# Editing an antibody against a DsrE/DsrF family protein

A loop lysine, held between acidic side chains of the starting antibody, marked this site on an intracellular sulfur oxidation DsrE/DsrF family protein from Sphingomonadales. Another lysine and an arginine-bearing helix lay nearby.

Target: MRILIAAIALGFAGASLAQTPAVPSNPTPKDIPGAMERPDPSLRYRILFDVSEPNADKTKPHQTLRRAAAMLNAMAANGVRPAAGDIAIVVHGAPDVNLLTDAAHQKRFGTPNPSRQLLEDLAKAGVSVRICGQSYLGHGYARDELHPAVQLDLMAMTTIANLMARGYGVVRDD

Starting antibody Fv: VH: EVKLEESGGGLVQPGGSMKLSCVASGFTFKDYVVNWVRQSPEKGLEWVAEIDISEYFDVTYYAESVKGRFTISSDKSKRSVYLQMNNLRAEDTGIYFCSLIILDLEYWGQGTLVTVSS VL: QAVVTQESALTTSPGETVTLTCRSSTGAGISSGYVNWVQEKPDHLFTGLIGGGNKRVPGVPARFSGSLIGDKAALTITGAQTDDEAIYFCALSFINGRVFGGGTKLTVL

Modelled complex:
């Protein structure tokens, strides 16, 4: 009976997993039939995204947040869900605006934060989102202007160094 | 130098179909936005459709006046964006421009004329 | 949906400073980060001027600048030239689309 259930689950795994995105506010990349490299459930993924480039379009969610979400959705479609905290996003400089509450973003820029829903869905998926304390101070942000899901760190460089020392691989947004 | 070139305009009868193309070159960015905008004497500049291009997926938006009739798409390997226009109406007549937004900067093509008349 | 309002026409003289304004009916999206300025010359020649509220498109003369004045976006031409005679549009960008103003016809006499 368990072997039959496992065989049935394997027979439907692709379709069932494709219907359950890890980050629902972001599209899932199209599947590539016959792709040789796929997300691997035997691996422990520890990935940090180093984010310092401004938004490609200020009216859209930040492109690196969308790329991280796409990665998580592709992983979920292939039976991989990284543990909480194993995927980190470290933001510093101009893109810090993507980490504000809607109210703070409205006050400063006249619109709600285009990245807010994506930020929340990333956090719900277990992604650790951090802001550089040095750039936070440079912008003159107050702590209540940051979205509650965002962790305030001392400095992006030391956060990145700590995560690398803990075995995280680095993805640069370029 | 960023360059945009529209093509595919012409004369079409009401209820007909037409496909516009926009070829964009002179940049290497993976994330950018392409819009179709039309100009007519009656309405001035009117936004029609948008494709928000990302490395792994695209997101599309449409003006209410064209929803269900127009489809925007891309072919990244050809650096091209398309506007499939179905069930055309006289009110769709105008000069159609593609515009490209990269890092908040906007670039325009020369336009292609679409005339919908019997 | 927001309505974008611009002056219908302005007249200036060569060498003078002129300011064009752009306002949203709801106030939404006027911050310098969401307004683009576009110039139209005959025959239907559109050129992007200012994006992100204050960034000049490469090749646009330095006399063109973007800013905020109160609750309006502004395009300023410092030292207007006769070939600046054109129609100037502002565009507000939202996550799900764009809204253009009616355009300002600038005459330089």
């Amino acid at each position: 009976m368990r072997i039959l259930i496992a065989a049935i689950a394997l027979g439907f795994a692709g379709a069932s997993l494709a219907q359950t995105p890890a980050v629902p506010s972001n599209p899932t990349p199209k599947d590539i039939p016959g792709a040789m490299e796929r997300p691997d459930p035997s691996l422990r993924y520890r990935i940090l995204f180093d984010v310092s480039e401004p938004n490609a379009d200020k009216t859209k969610p930040h492109q690196t947040l969308r790329r991280a979400a796409a990665m998580l959705n592709a992983m979920a479609a292939n039976g991989v869900r990284p543990a909480a905290g194993d995927i980190a996003i470290v933001v510093h400089g101009a893109p810090d605006v993507n980490l504000l509450t809607d109210a703070a973003h409205q006050k400063r820029f006249g619109t709600p934060n285009p990245s807010r829903q994506l930020l929340e869905d990333l956090a719900k998926a277990g992604v650790s989102v951090r802001i550089c304390g040095q750039s936070y101070l440079g912008h003159g942000y107050a702590r209540d202007e940051l979205h509650p899901a965002v962790q305030l760190d001392l400095m992006a460089m030391t956060t990145i160094a700590n995560l690398m020392a803990r075995g995280y691989g680095v993805v640069r947004d370029d | 130098e960023v360059k945009l070139e529209e093509s595919g305009g012409g004369l079409v009868q009401p209820g007909g179909s037409m496909k516009l193309s926009c070829v964009a070159s002179g940049f290497t960015f993976k994330d950018y936005v392409v819009n179709w905008v039309r100009q007519s004497p009656e309405k001035g500049l009117e936004w029609v459709a948008e494709i928000d291009i990302s490395e792994y997926f695209d997101v599309t938006y449409y003006a209410e006046s064209v929803k269900g009739r127009f489809t925007i798409s891309s072919d990244k390997s050809k650096r091209s964006v398309y506007l499939q226009m179905n069930n055309l109406r006289a009110e769709d007549t105008g000069i159609y421009f593609c515009s490209l937004i990269i890092l908040d900067l906007e670039y325009w093509g020369q336009g292609t004329l679409v005339t919908v008349s019997s | 949906q927001a309505v974008v309002t611009q002056e219908s026409a302005l007249t200036t003289s060569p060498g003078e400073t002129v300011t064009l304004t752009c306002r949203s009916s709801t106030g939404a999206g006027i911050s310098s980060g969401y307004v683009n300025w576009v110039q139209e010359k005959p025959d239907h020649l559109f050129t992007g001027l200012i994006g992100g509220g204050n960034k000049r498109v490469p090749g646009v003369p330095a006399r063109f600048s973007g800013s905020l004045i109160g609750d309006k976006a502004a395009l300023t031409i410092t030292g207007a030239q006769t070939d600046d005679e054109a129609i100037y549009f502002c565009a507000l960008s939202f996550i799900n689309g764009r809204v253009f103003g009616g355009g300002t016809k600038l005459t330089v006499l």

All structures and binding changes were computed by a model rather than measured. Each step edited the best design so far, called the reference. Antibody residues are marked heavy or light and numbered sequentially along each chain; unmarked residues belong to the target.

## Heavy L103M, light G33W and light I95T

Heavy L103, in CDR-H3, made a backbone hydrogen bond with A56. Light G33, in CDR-L1, grazed K58, and the backbone of light I95, in CDR-L3, bonded to K60. The edited binder was predicted to engage the target more tightly and became the reference.

The backbone bonds survived. Heavy M103 added packing on P54, light W33 lay against K58 and F109, and light T95 hydrogen-bonded to the T59 backbone. Both the added surface and the new hydroxyl plausibly helped, though their effects were not separated.

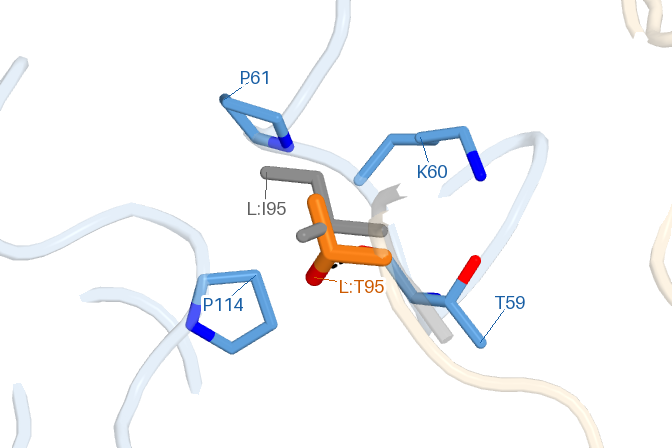
Light I95T beside target T59, K60, P61 and P114, with the old side chain gray, the new one orange and the target blue. Dashes in these pictures mark polar contacts in a single prediction; the description keeps to bonds found in a majority of the models.

## Heavy F57Y, heavy I102P and light F94P

Heavy F57, in CDR-H2, packed against N26, P27, R66 and A70. Heavy I102 brushed A56, and light F94 brushed T59 and K60. The model placed this variant far behind the reference.

No reliable pose emerged. Prolines restrict the backbone and may have distorted both CDR3 loops, so the tyrosine could not be judged alone.

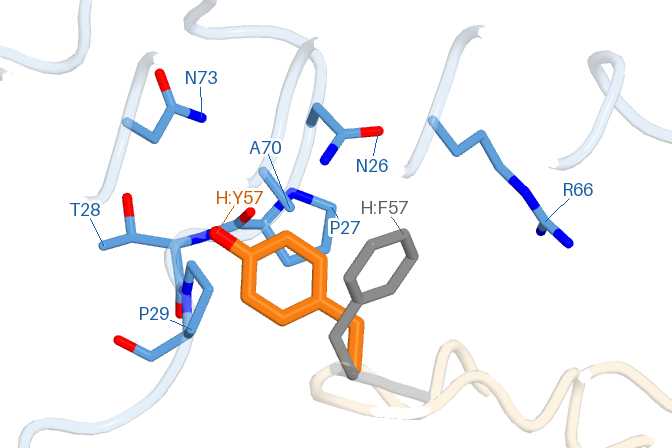
Heavy F57Y laid onto the earlier pose, near target N26, P27, R66 and A70.

## Heavy S54D and light W33Y

Heavy S54, in CDR-H2, had no lasting contact, while light W33 rested on K58 and F109. According to the model, these edits likely diminished binding greatly.

The complex could not be placed with confidence. The smaller ring may have covered its partners less well, or the aspartate may have unsettled an already acidic loop.

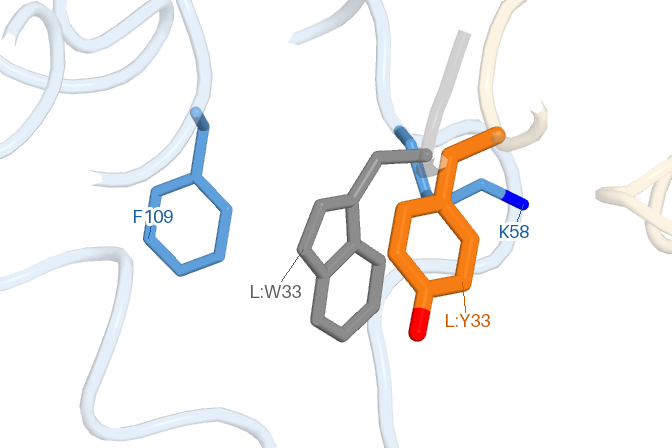
Light W33Y beside target K58 and F109.

## Heavy D52E and light F94T

Heavy D52, in CDR-H2, packed on K60 and formed a salt bridge with R66; light F94 only skimmed the target. With these edits, predicted affinity stayed about where it was, and the reference was retained.

The longer glutamate kept the bridge and also packed on R66, while light T94 grazed T59. Heavy Y61 gained a hydrogen bond to R66, but those from heavy M103 to A56 and light Y34 to T111 disappeared. Gains and losses may have cancelled.

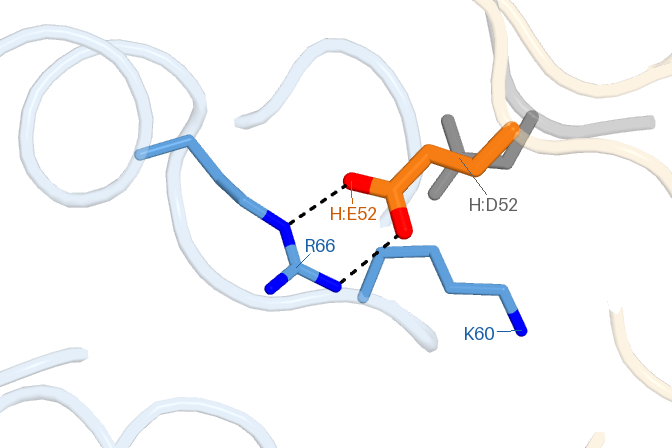
Heavy D52E beside target K60 and R66.

## Heavy Y56H and heavy F57G

Heavy Y56 lay against R67, and heavy F57 spanned the target's N-terminal loop and the helix carrying R66. In the model, replacing them sharply reduced binding.

No dependable pose was found. Histidine offers an arginine less surface than tyrosine, and glycine has no side chain, so CDR-H2 probably lost much of its packing.

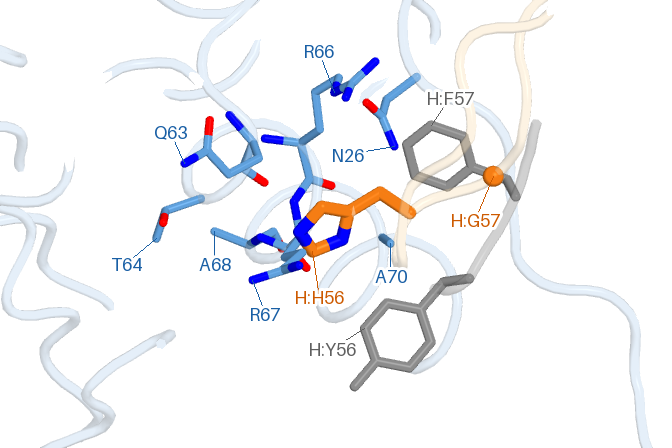
Heavy Y56H and F57G laid onto the earlier pose, near target N26, R66, R67 and A70.

## Heavy D104V, light G52A and light T95L

Heavy D104, in CDR-H3, formed a salt bridge with K58. Light G52, in CDR-L2, had no stable contact, and light T95 bonded to T59 and K60. The edits seemed to hurt predicted binding badly.

The model did not settle on a pose. Valine cannot pair with a lysine's charge, and leucine lacks threonine's hydroxyl; either loss could have mattered.

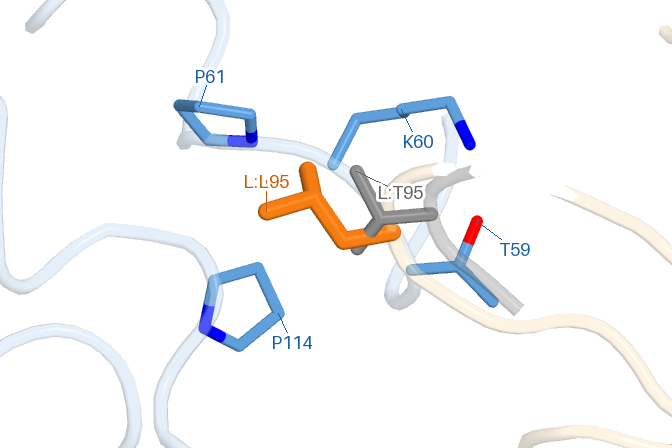
Light T95L beside target T59, K60, P61 and P114.

## Heavy D52G, heavy Y56R and heavy F57S

Heavy D52 paired with R66, heavy Y56 covered R67, and heavy F57 reached from P27 to A70. This variant was predicted to hold the target far less tightly than the reference.

Its placement was uncertain. Removing an acid and the rings while bringing a positive charge toward the arginines probably left CDR-H2 mismatched to the helix.

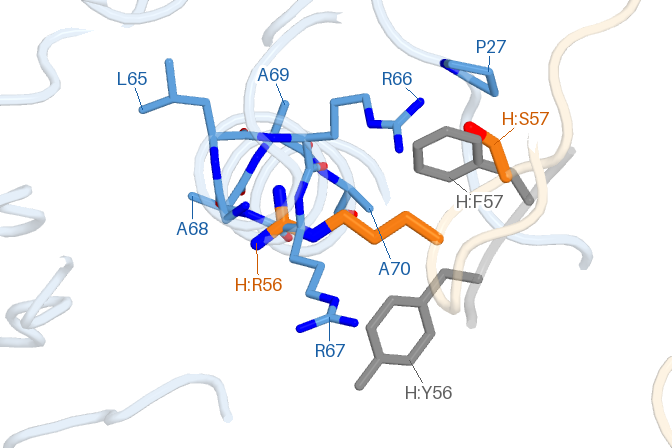
Heavy Y56R and F57S laid onto the earlier pose, near target P27, R66, R67 and A70.

## Heavy V33L and heavy D52E

Heavy V33, in CDR-H1, packed on D57, and heavy D52 met K60 and R66. The variant came out ahead in the prediction and became the reference.

Heavy L33 reached K60 as well as D57. Heavy E52 again packed on R66 while keeping its salt bridge, and heavy Y61 bonded to that arginine. Because the glutamate had brought no gain alongside light F94T, the leucine was the likelier contributor, though it was never tried alone.

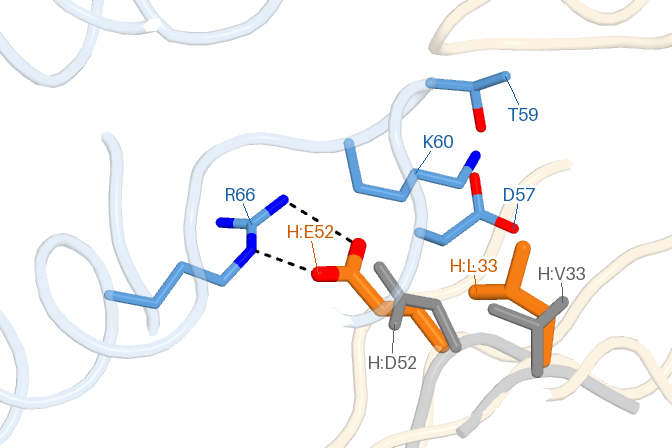
Heavy V33L and D52E beside target D57, T59, K60 and R66.

## Heavy M103I, heavy D104L and light G52Y

Heavy M103 packed on and bonded to A56. Heavy D104 engaged K58 through a salt bridge and a hydrogen bond, despite lying near the like charge of D57. Light G52 grazed K58. The model indicated that these edits likely weakened binding severely.

No trustworthy pose resulted. As with heavy D104V, K58 lost its acidic partner, but both variants also enlarged light G52, so crowding was another possible cause.

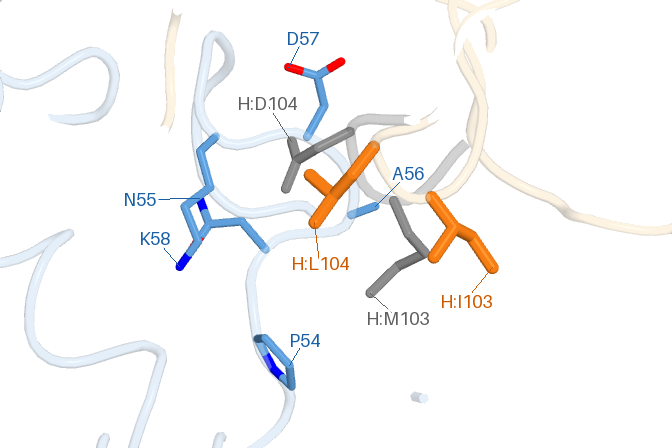
Heavy M103I and D104L beside target P54, A56, D57 and K58.

## Heavy E52D, heavy S54P and light G29L

Heavy E52 contacted K60 and R66, heavy S54 had no regular partner, and light G29, in CDR-L1, made a backbone bond with G110. Modelled affinity was essentially unchanged, and the reference stood.

Heavy D52 kept the salt bridge, heavy P54 packed on R66, and heavy E55 paired with R67. Light L29 lost touch with the target, and heavy Y61 lost its bond to R66, perhaps offsetting those gains.

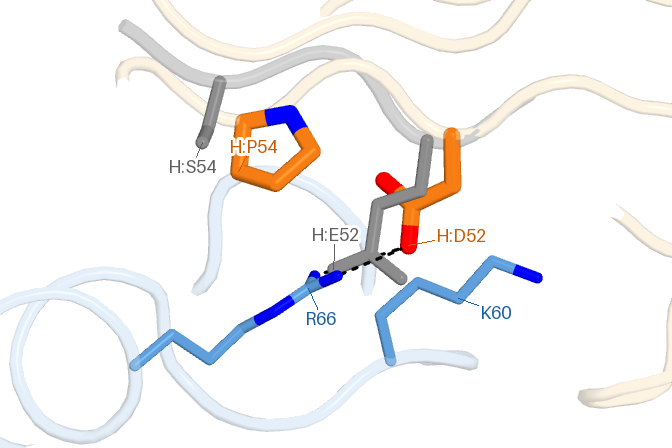
Heavy E52D and S54P beside target K60 and R66.

## Heavy D58G and light Y34K

Heavy D58, in CDR-H2, only brushed P27. Light Y34, in CDR-L1, bonded to the K58 backbone and nestled among K58, T59, H105, F109 and T111. The edits greatly reduced computed binding.

The model found no convincing arrangement. Replacing a well-packed ring with a positive charge beside K58 was the likelier cause, although glycine might also have loosened CDR-H2.

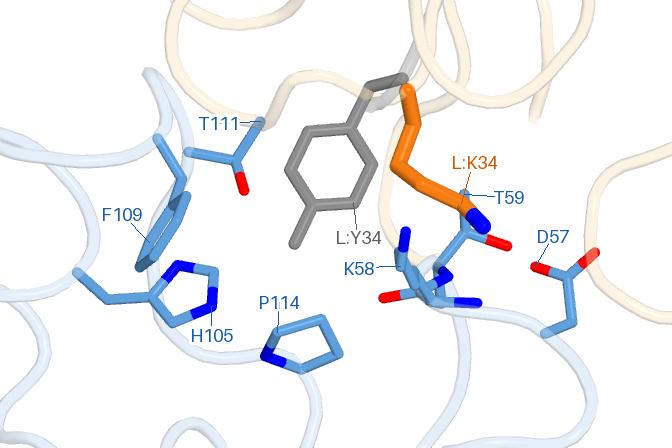
Light Y34K laid onto the earlier pose, near target K58, T59, H105, F109 and T111.

## Heavy Y56F, heavy F57M and heavy D58L

Heavy Y56 packed on R67 and heavy F57 on P27, R66 and A70, while heavy D58 skimmed P27. These edits seemed to hurt predicted binding, and the reference was kept.

Heavy F56 still covered R67, and heavy L58 still skimmed P27. Heavy M57 gained N26 but lost A70. A flexible chain may have filled this space less well than a ring, though the lost hydroxyl or charge could also have contributed.

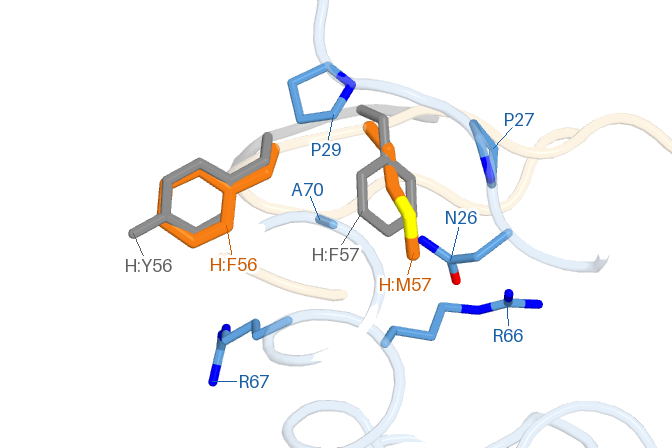
Heavy Y56F and F57M beside target N26, P27, R66, R67 and A70.

## Heavy L33Y, light S31V and light T95W

Heavy L33 packed on D57 and K60. Light S31, in CDR-L1, bonded to the F109 backbone, and light T95 to that of T59. The variant was predicted to engage the target much less tightly.

Heavy Y33 additionally reached A56, but heavy E52 stopped packing on K60. Light V31 and light W95 stayed in contact yet lost the side-chain hydrogen bonds. Extra bulk apparently could not replace the hydroxyls, and may have crowded K60.

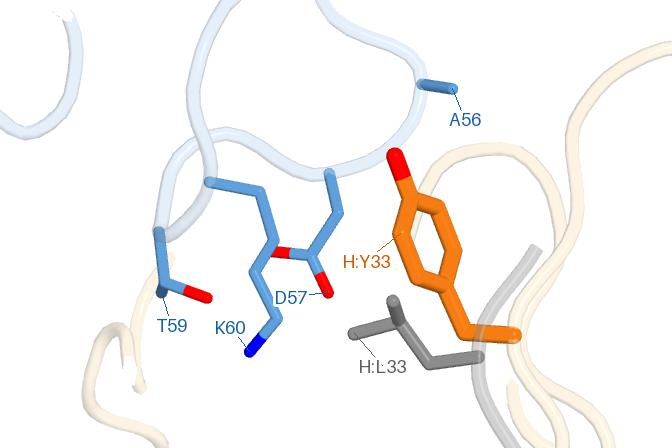
Heavy L33Y beside target A56, D57, T59 and K60.

## Heavy F29K, heavy E52D and heavy D58E

Heavy F29, in CDR-H1, made no persistent contact, heavy E52 met K60 and R66, and heavy D58 grazed P27. The model put this variant ahead, and it became the reference.

Heavy K29 stayed clear of the target, heavy D52 kept the salt bridge, and heavy E58 still grazed P27. Heavy Y56 gained P29 and heavy F57 regained N26, while some other contacts faded. These shifts did not clearly explain the improvement.

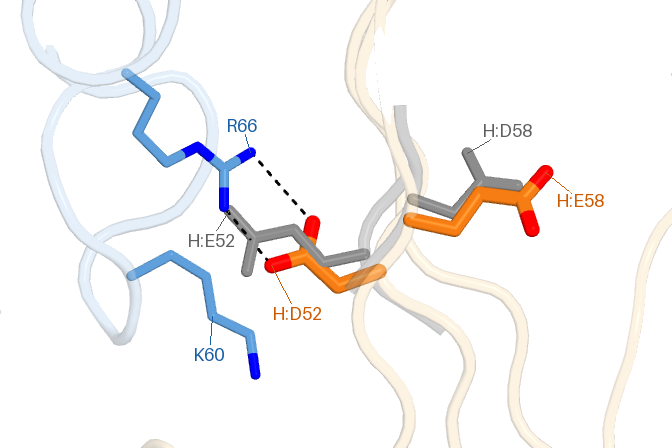
Heavy E52D and D58E beside target K60 and R66.

## What the target wanted from a binder

That design was the best overall, with a confidently modelled interface and predicted binding far better than the start. It carried heavy F29K, V33L, D58E and L103M, with light G33W and I95T.

Final sequence: VH: EVKLEESGGGLVQPGGSMKLSCVASGFTKKDYLVNWVRQSPEKGLEWVAEIDISEYFEVTYYAESVKGRFTISSDKSKRSVYLQMNNLRAEDTGIYFCSLIIMDLEYWGQGTLVTVSS VL: QAVVTQESALTTSPGETVTLTCRSSTGAGISSWYVNWVQEKPDHLFTGLIGGGNKRVPGVPARFSGSLIGDKAALTITGAQTDDEAIYFCALSFTNGRVFGGGTKLTVL

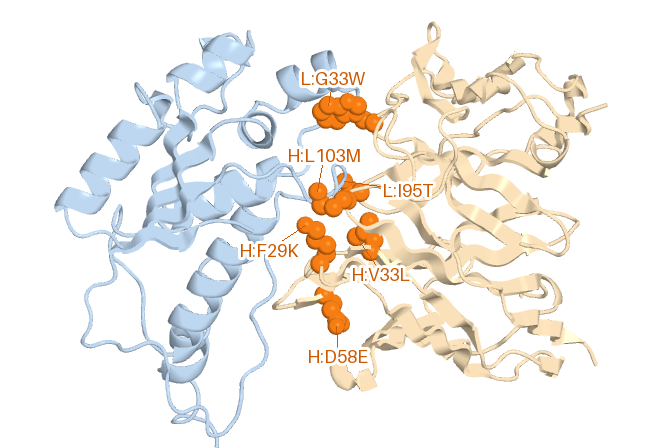
The final complex, with the target pale blue, the binder pale orange and side chains that differ from the start as orange spheres.

The predictions favored acids facing the target's basic residues: heavy D31 at R67, heavy E50 at K60, heavy D104 at K58, and aspartate or glutamate at heavy 52 for R66. Around these they favored aromatic packing, with heavy Y56 and F57 against the helix and N-terminal loop, and light W33 and Y34 around K58. Leucine at heavy 33 and methionine at heavy 103 suited the loop from A56 to K60, and a small hydroxyl side chain at light 95 suited the T59 backbone.

Because edits came in groups, the warnings apply to combinations. The predictions disfavored variants that stripped the rings or salt-bridging acids, set positive charges against the basic residues, traded hydrogen-bonding hydroxyls for bulk, enlarged light G52, or put prolines in the CDR3 loops.